A minibinder against a bacterial AraC/XylS-type protein

The starting design is a 63-residue minibinder that lays one strand alongside a strand of its target and rests a long helix against the neighbouring target helices. The target is a bacterial HTH AraC/XylS-type domain-containing protein. All structures and binding effects described here are computed, and none has been measured.

Target sequence: MKEKTKEKFPLKIIKDKLTGRYKAATSIDKLNDETKNIRRELSFIETDYTILLGDIRGLLSEATMRSKKKADPRLYWLIGENIIRFIERLNDLGFYLLKQNITFAADIGMSESSIGKIISFRKRFSKISMLDQKISWSKYRDNKALTNL

Starting design: MTIPEFFRQSPDLDSVELDDDGEVIAILAEDFDFDKYDSIDDLFLQLLRQYVFGSDFIEPRQQ

Co-folded model of the target and the binder:
């Protein structure tokens, strides 16, 4: 067992001598008070999520305006970037999405698999300039061997 | 659902009790990952955020 840091939270984890298990304590009043601050944070997150959905729907509409087979991969890269930035902000505030891809799929109107592929695609290419816009989104989606060379 | 009831669902905690003095006492799991949290306050704060988030943000109806 190790201690992470004491200067941020001077409390120590207390080992129960009877069971050998560690225990932690707080007060219900403190938790109830902190709930108010957390609810304010969540209301900003809900606003940001609404903005995120609008931005993604705009990018998706632009990407599919002519043909899904010829869709510009840069628009899907931006969709993935918007999702990842939102998740990172959520995690920075101490939240995480349960059933992440189900939630995005339902709200955006695409399959869970498509959401996962868009996120994976964005992670493969850290910069939008790494993409060859002559290569379609469907080729990047279906051929994970395509990389920045 | 109450805060202690939600905390009991966490795989990081073996038990959670609320005593008559308003103290919430949690027994950490045997395989508790001390690197997952910065402190005990961070543990409770992260769980509390998930409690609020599950109550107010994610919402398929259970009915």
């Amino acid at each position: 067992m190790k201690e992470k840091t004491k200067e941020k939270f001077p409390l120590k984890i207390i080992k129960d001598k009877l069971t050998g298990r560690y225990k932690a304590a707080t007060s219900i009043d403190k938790l109830n008070d902190e709930t108010k601050n957390i609810r304010r944070e969540l209301s900003f997150i809900e606003t940001d999520y609404t903005i995120l959905l609008g931005d993604i729907r705009g990018l998706l509409s632009e990407a599919t305006m002519r043909s899904k087979k010829k869709a510009d991969p840069r628009l899907y890269w931006l969709i993935g970037e918007n999702i990842i930035r939102f998740i990172e902000r959520l995690n920075d505030l101490g939240f995480y999405l349960l059933k992440q891809n189900i939630t995005f799929a339902a709200d955006i109107g695409m399959s869970e698999s498509s959401i996962g592929k868009i996120i994976s695609f964005r992670k493969r290419f850290s910069k939008i300039s790494m993409l060859d816009q002559k290569i379609s989104w469907s080729k990047y989606r279906d051929n994970k061997a395509l990389t920045n060379l | 659902m109450t805060i202690p009831e939600f905390f009991r669902q966490s795989p990081d905690l073996d038990s959670v009790e609320l005593d008559d003095d308003g103290e919430v006492i949690a027994i950490l799991a045997e395989d508790f990952d001390f690197d997952k949290y910065d402190s005990i306050d961070d543990l409770f704060l992260q769980l509390l955020r998930q409690y609020v988030f599950g109550s107010d943000f994610i919402e398929p109806r259970q009915q």

Binder residues Gly22, Val24, Ala26 and Leu28 pair through their backbones with target Ile28, Thr26, Ala24 and Tyr22. On the long helix, binder Leu48, Val52 and Phe53 cover a surface that includes target Leu31, Ile38 and Leu42. Each step alters the best design so far, called the parent sequence, and changes are always numbered on the binder.

The first step makes D38Q, R49Y and Q50R, and predicted affinity stands about level with that of the parent sequence. Tyr49 keeps the arginine's packing on target Ile38 and Phe95, exchanging a hydrogen bond to the target Leu93 backbone for one to target Glu41. A large polar side chain seems able to substitute here, but the changes are not kept.

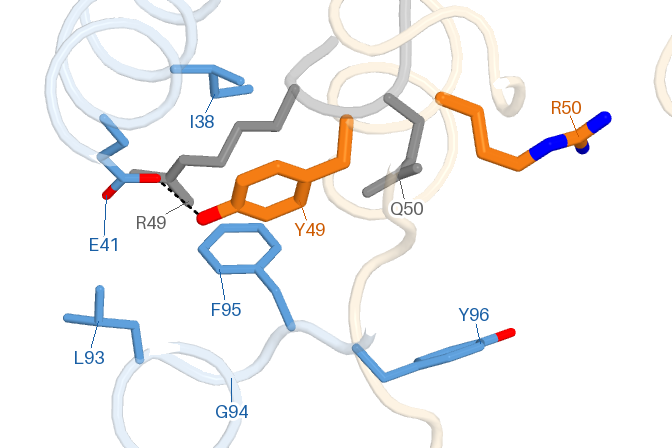
R49Y and Q50R near target Ile38, Glu41 and Phe95, with old side chains gray, new ones orange and target residues blue. Each close-up shows one of several predicted models, with close polar atoms joined by dashes; only those that persist from model to model count as bonds in the text.

Benchmarked against the parent sequence, the E23Q, I27L, D38S variant ranks far lower for predicted binding. Binder Glu23 and Ile27 had rested on target Ala25, Arg21 and Lys23. The variant cannot be placed reliably, so contacts do not explain why such modest changes cost so much.

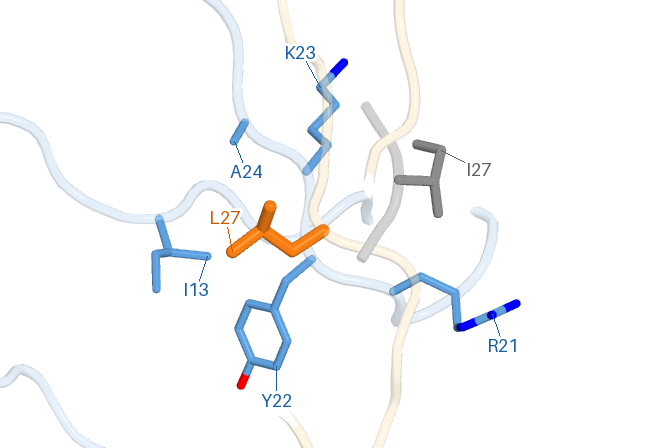
I27L near target Arg21 and Lys23, with the variant laid onto the parent's pose.

Under G22T, I27W and Q50M, predicted affinity moves sharply downward, again without a dependable binding mode. Threonine may restrict the backbone where binder Gly22 bonds to target Ile28, or tryptophan may crowd the paired strands.

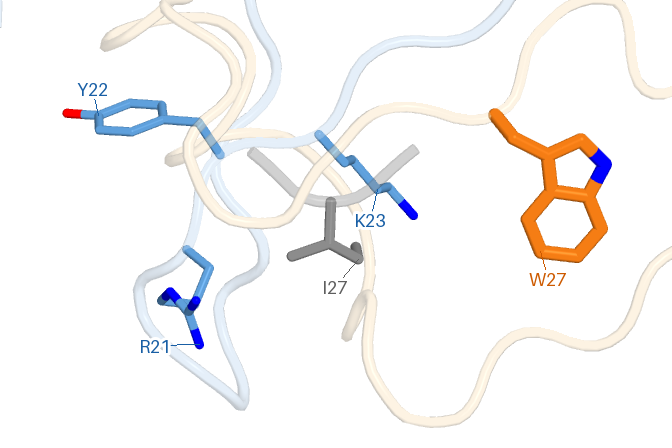
I27W near target Arg21, Tyr22 and Lys23, with the variant laid onto the parent's pose.

Modelling places I27E, G54E and R61I together above the parent sequence. Binder Glu27 still lies against target Arg21 and Lys23 and adds a salt bridge to the arginine, an apt match for this basic patch. Binder Ile61 reaches target Tyr49 and Asp107, where arginine had no steady contact, while binder Glu54 only grazes target Leu98. The credit cannot be divided, and all three are carried forward.

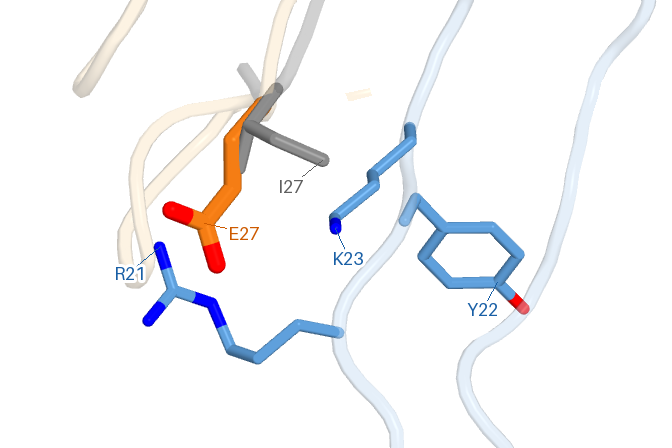
I27E beside target Arg21, Tyr22 and Lys23.

In the E23I, V24L, L48A variant, predicted recognition of the target is poorer. Binder Leu24 preserves the backbone pairing but loses valine's packing on target Ile28 and Leu31. Binder Leu48 had spanned target Phe9, Leu31, Glu34, Thr35 and Ile38, and alanine probably leaves that space underfilled.

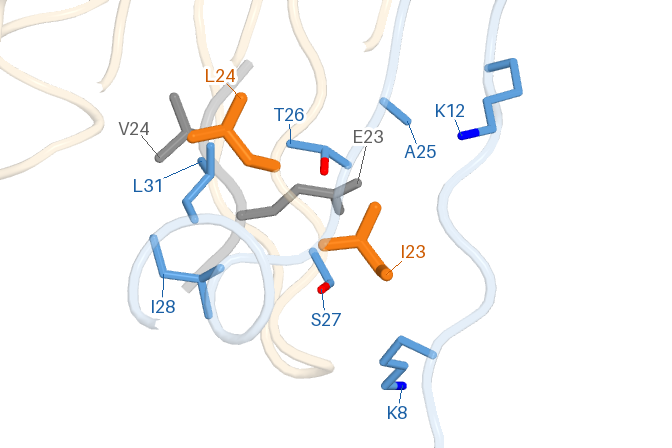
V24L and E23I near target Ala25, Thr26, Ile28 and Leu31.

Computed affinity after E27M, L48F and R49L stands below that of the parent sequence, and the binder shifts on the target. Binder Phe48 keeps leucine's partners, but Met27 cannot form the salt bridge to target Arg21. Binder Leu49 gives up the arginine's packing, its backbone hydrogen bond and the salt bridge it makes in this parent to target Glu41. Lost charge pairing is a plausible cause.

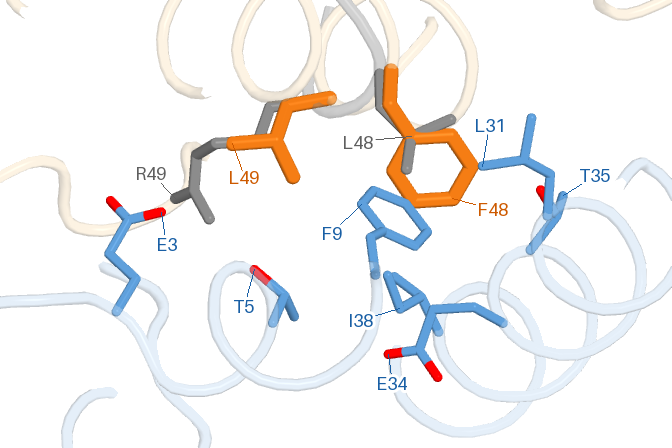
L48F and R49L near target Thr5, Leu31 and Ile38, with the old binder laid onto the new pose.

The next step, I3V, D14S and V52W, ranks far below the parent sequence for predicted binding. The shorter binder Val3 withdraws from target Ile28, and Ser14 forfeits a salt bridge to target Arg21. Binder Trp52 adds a hydrogen bond to target Thr35, but binder Leu48 loses touch with that threonine, suggesting that the bulky ring disturbs its neighbours.

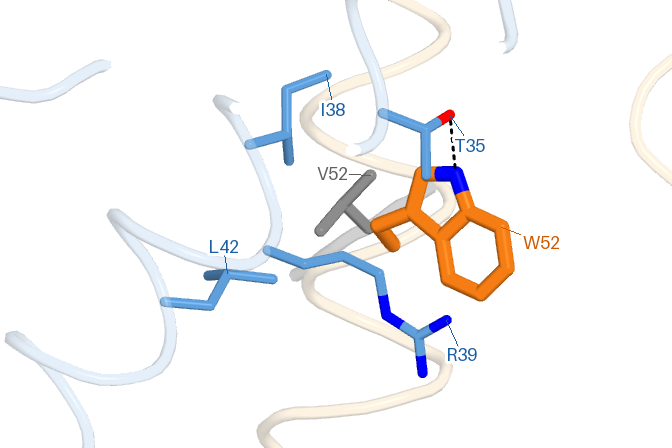
V52W among target Thr35, Ile38, Arg39 and Leu42.

Under D14P, E23R and E54Y, modelled affinity falls steeply. Binder Tyr54 gains a hydrogen bond to the target Leu98 backbone, and Arg23 rests on target Thr26 instead of Ala25. Proline, however, removes the salt bridge to target Arg21 and may distort the binder's first strand. Binder Ile3 and Leu18 both leave target Ile28.

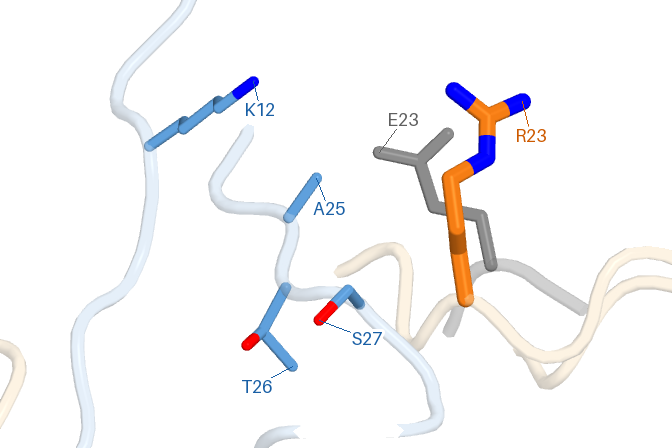
E23R near target Lys12, Ala25 and Thr26.

Prediction places L45Y, Q50M and D56S below the parent sequence. Binder Tyr45 broadens its contacts and hydrogen-bonds to target Glu7. Against this, binder Met50 cannot make glutamine's hydrogen bond to the target Tyr96 backbone, and Ser56 loses a salt bridge to target Arg39. These polar links may have steadied the helix, since binder Phe57 also leaves target Tyr49 and Phe86.

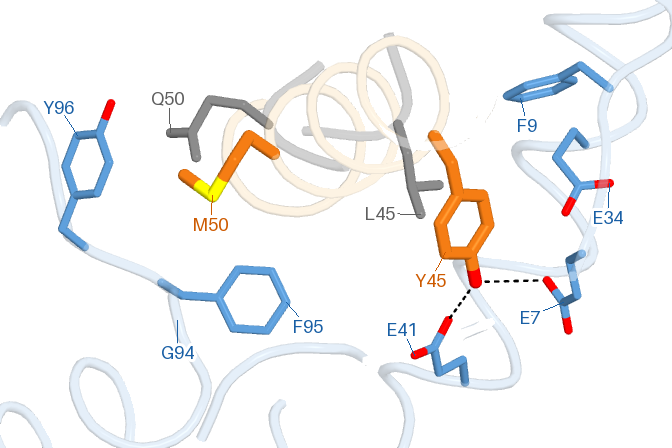
L45Y and Q50M near target Glu7, Phe9, Phe95 and Tyr96.

With V24I, R49E and F53L, predicted recognition is much poorer. Binder Phe53 had packed against target Leu42, Leu90, Phe95, Tyr96 and Leu97, whereas leucine reaches only Leu42. Binder Glu49 puts a negative charge where arginine had paired with target Glu41, and Ile24 loses target Leu31. Both packing and charge complementarity appear to suffer.

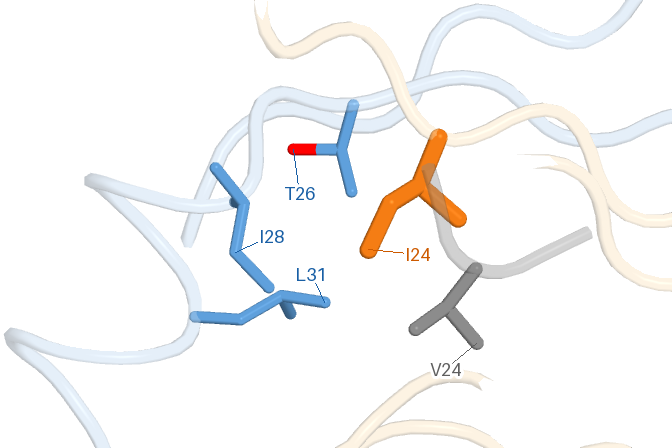
V24I near target Thr26, Ile28 and Leu31.

Predicted affinity after L28F, D41E and Q62N stands above that of the parent sequence. Binder Phe28 retains the backbone bonds and spreads from target Tyr22 onto Ile13, Lys23 and Ala24. The longer binder Glu41 reaches target Lys8 as well as Leu11, while Asn62 makes only glancing contact. Broader packing may help, and this variant becomes the parent sequence.

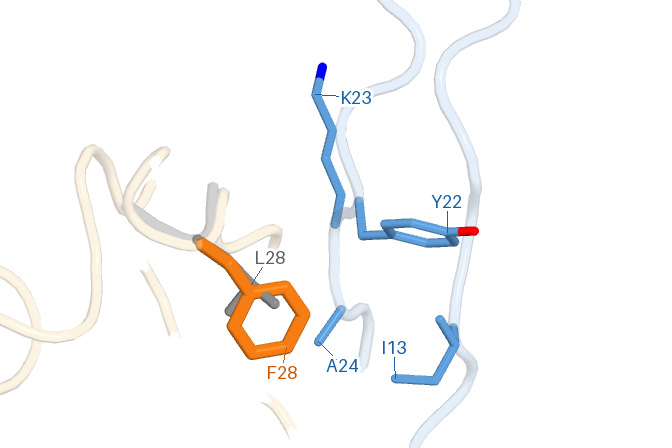
L28F against target Ile13, Tyr22, Lys23 and Ala24.

Benchmarked against this parent, the F28L, I40V, I58Q variant ranks higher for predicted binding. Restoring binder Leu28 surrenders the ring's extra packing, so phenylalanine is not needed in this setting. Binder Val40 keeps target Leu11 and Ile13. Binder Gln58 still packs on target Leu97 and adds packing and a hydrogen bond to the backbone at Leu98, a likely contributor to the gain. All three changes are retained.

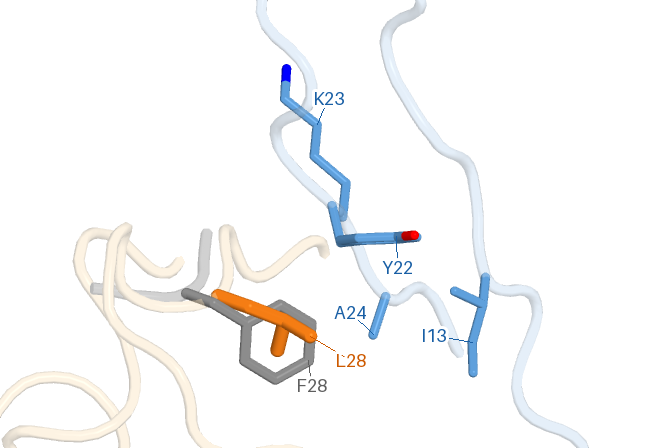
F28L against target Ile13, Tyr22, Lys23 and Ala24.

Under L18Q, F34I and L48V, computed affinity moves downward. Binder Gln18 stays on target Ile28, but Ile34 loses the aromatic contact with target Tyr22 and Val48 falls short of target Leu31. The smaller side chains probably leave gaps.

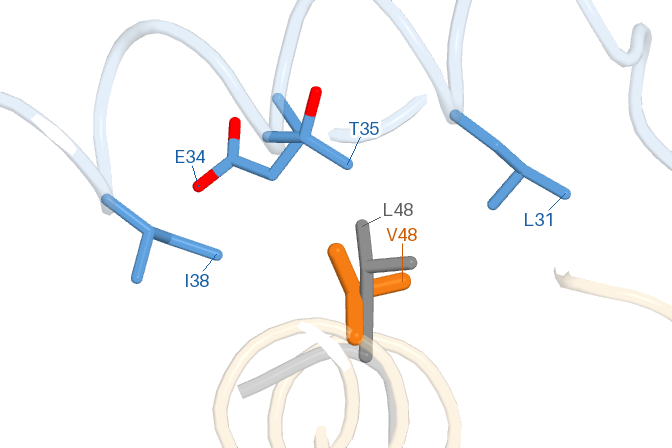
L48V near target Leu31, Glu34, Thr35 and Ile38.

Modelling puts P4S, Q50V and F57Y far below the parent sequence. Binder position 4 has no steady contact either way, but Val50 loses the hydrogen bond to target Tyr96. Binder Tyr57 abandons target Ile45, Tyr49 and Phe86 and lies on Leu42 and Glu46, perhaps because its hydroxyl suits that largely nonpolar pocket poorly.

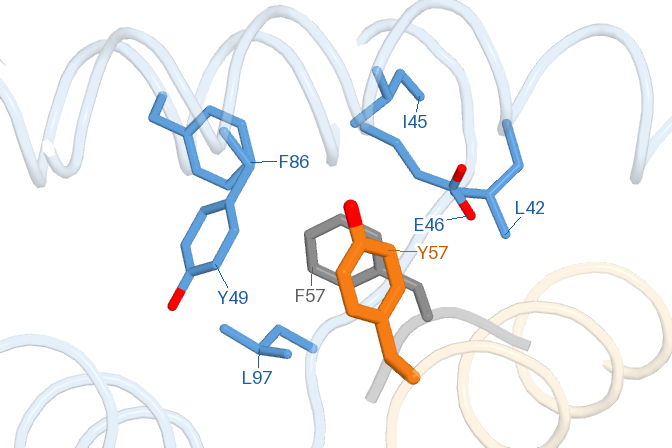
F57Y near target Leu42, Ile45, Glu46, Tyr49 and Phe86.

In the I3F, L45W, Q58S variant, predicted recognition is much poorer. Binder Phe3 touches more of the target, but Trp45 trades target Lys8 and Phe9 for Ile38. Binder Ser58 loses glutamine's hold on target Leu97 and Leu98, and binder Ile61 leaves target Tyr49 and Thr103, suggesting a loosened helix end.

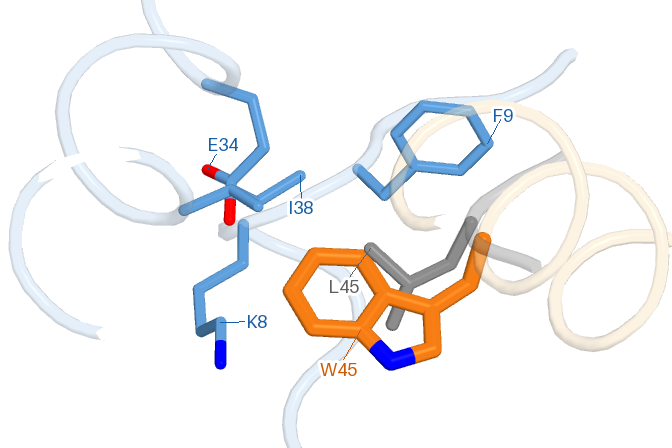
L45W near target Lys8, Phe9, Glu34 and Ile38.

Predicted affinity after L28Q, F34W and V40I stands far below that of the parent sequence, and no trustworthy complex emerges. Earlier parents tolerated binder Ile40, so suspicion falls on the other two changes, both at residues that had packed on target Tyr22.

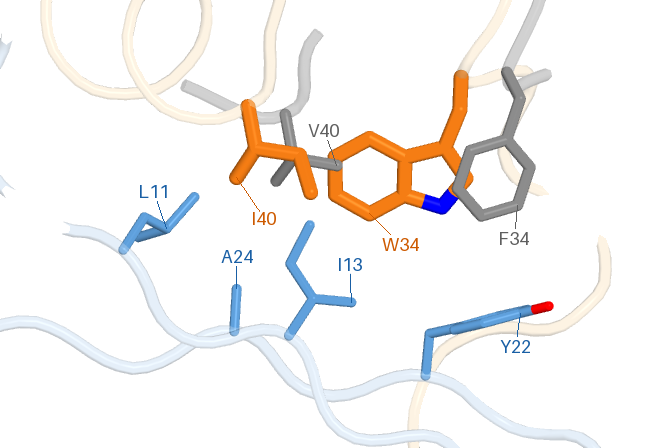
V40I and F34W near target Leu11, Ile13 and Tyr22, with the variant laid onto the parent's pose.

Against the parent sequence, the L48F, V52A, I61W variant ranks far lower for predicted binding. Binder Phe48 keeps leucine's partners and Trp61 adds target Leu97, but Ala52 loses target Thr35 and only brushes Ile38 and Leu42. Binder Val24 also leaves target Ile28 and Leu31. Extra bulk elsewhere apparently cannot make up for these gaps.

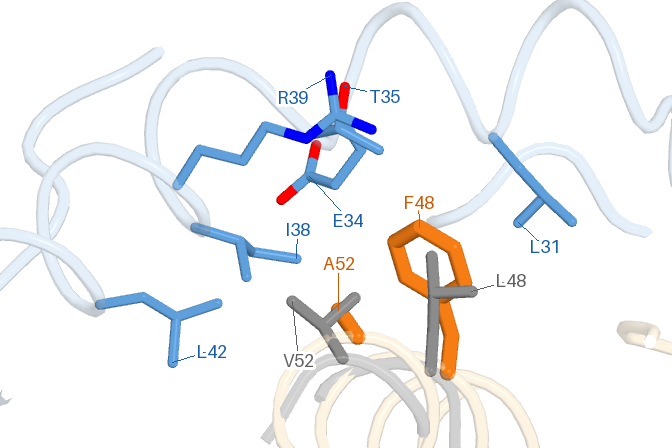
L48F and V52A near target Leu31, Thr35, Ile38 and Leu42.

The best design overall comes from the twelfth step and differs from the start by I27E, I40V, D41E, G54E, I58Q, R61I and Q62N. Its predicted binding is far better than that of the start, and its interface is modelled with confidence.

Final design: MTIPEFFRQSPDLDSVELDDDGEVIAELAEDFDFDKYDSVEDLFLQLLRQYVFESDFQEPINQ

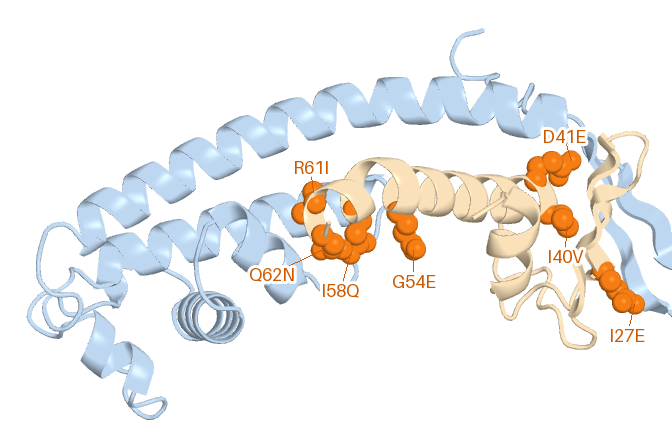
The final complex, with the target pale blue, the binder pale orange and side chains that differ from the start as orange spheres.

Because the changes came in groups, the preferences at single positions remain inferences. The predictions favor a binder strand paired with target Tyr22 to Ile28, with valine at binder position 24 and acids at 14 and 27 facing target Arg21. They favor closely fitted hydrophobic side chains: binder Ile3 and Leu48 on target Leu31, Val52 on target Ile38 and Leu42, Phe34 on target Tyr22, Phe53 and Phe57 on the surface around target Leu90 and Phe86, and Ile61 on target Tyr49. Around this core they favor binder Arg49 and Asp56 opposite target Glu41 and Arg39, and glutamines at binder 50 and 58 bonded to the target backbone at Tyr96 and Leu98. They disfavor shrinking binder positions 48, 52 or 53, tryptophan at 45 or 52, an acid at 49, and trading polar links for bulk.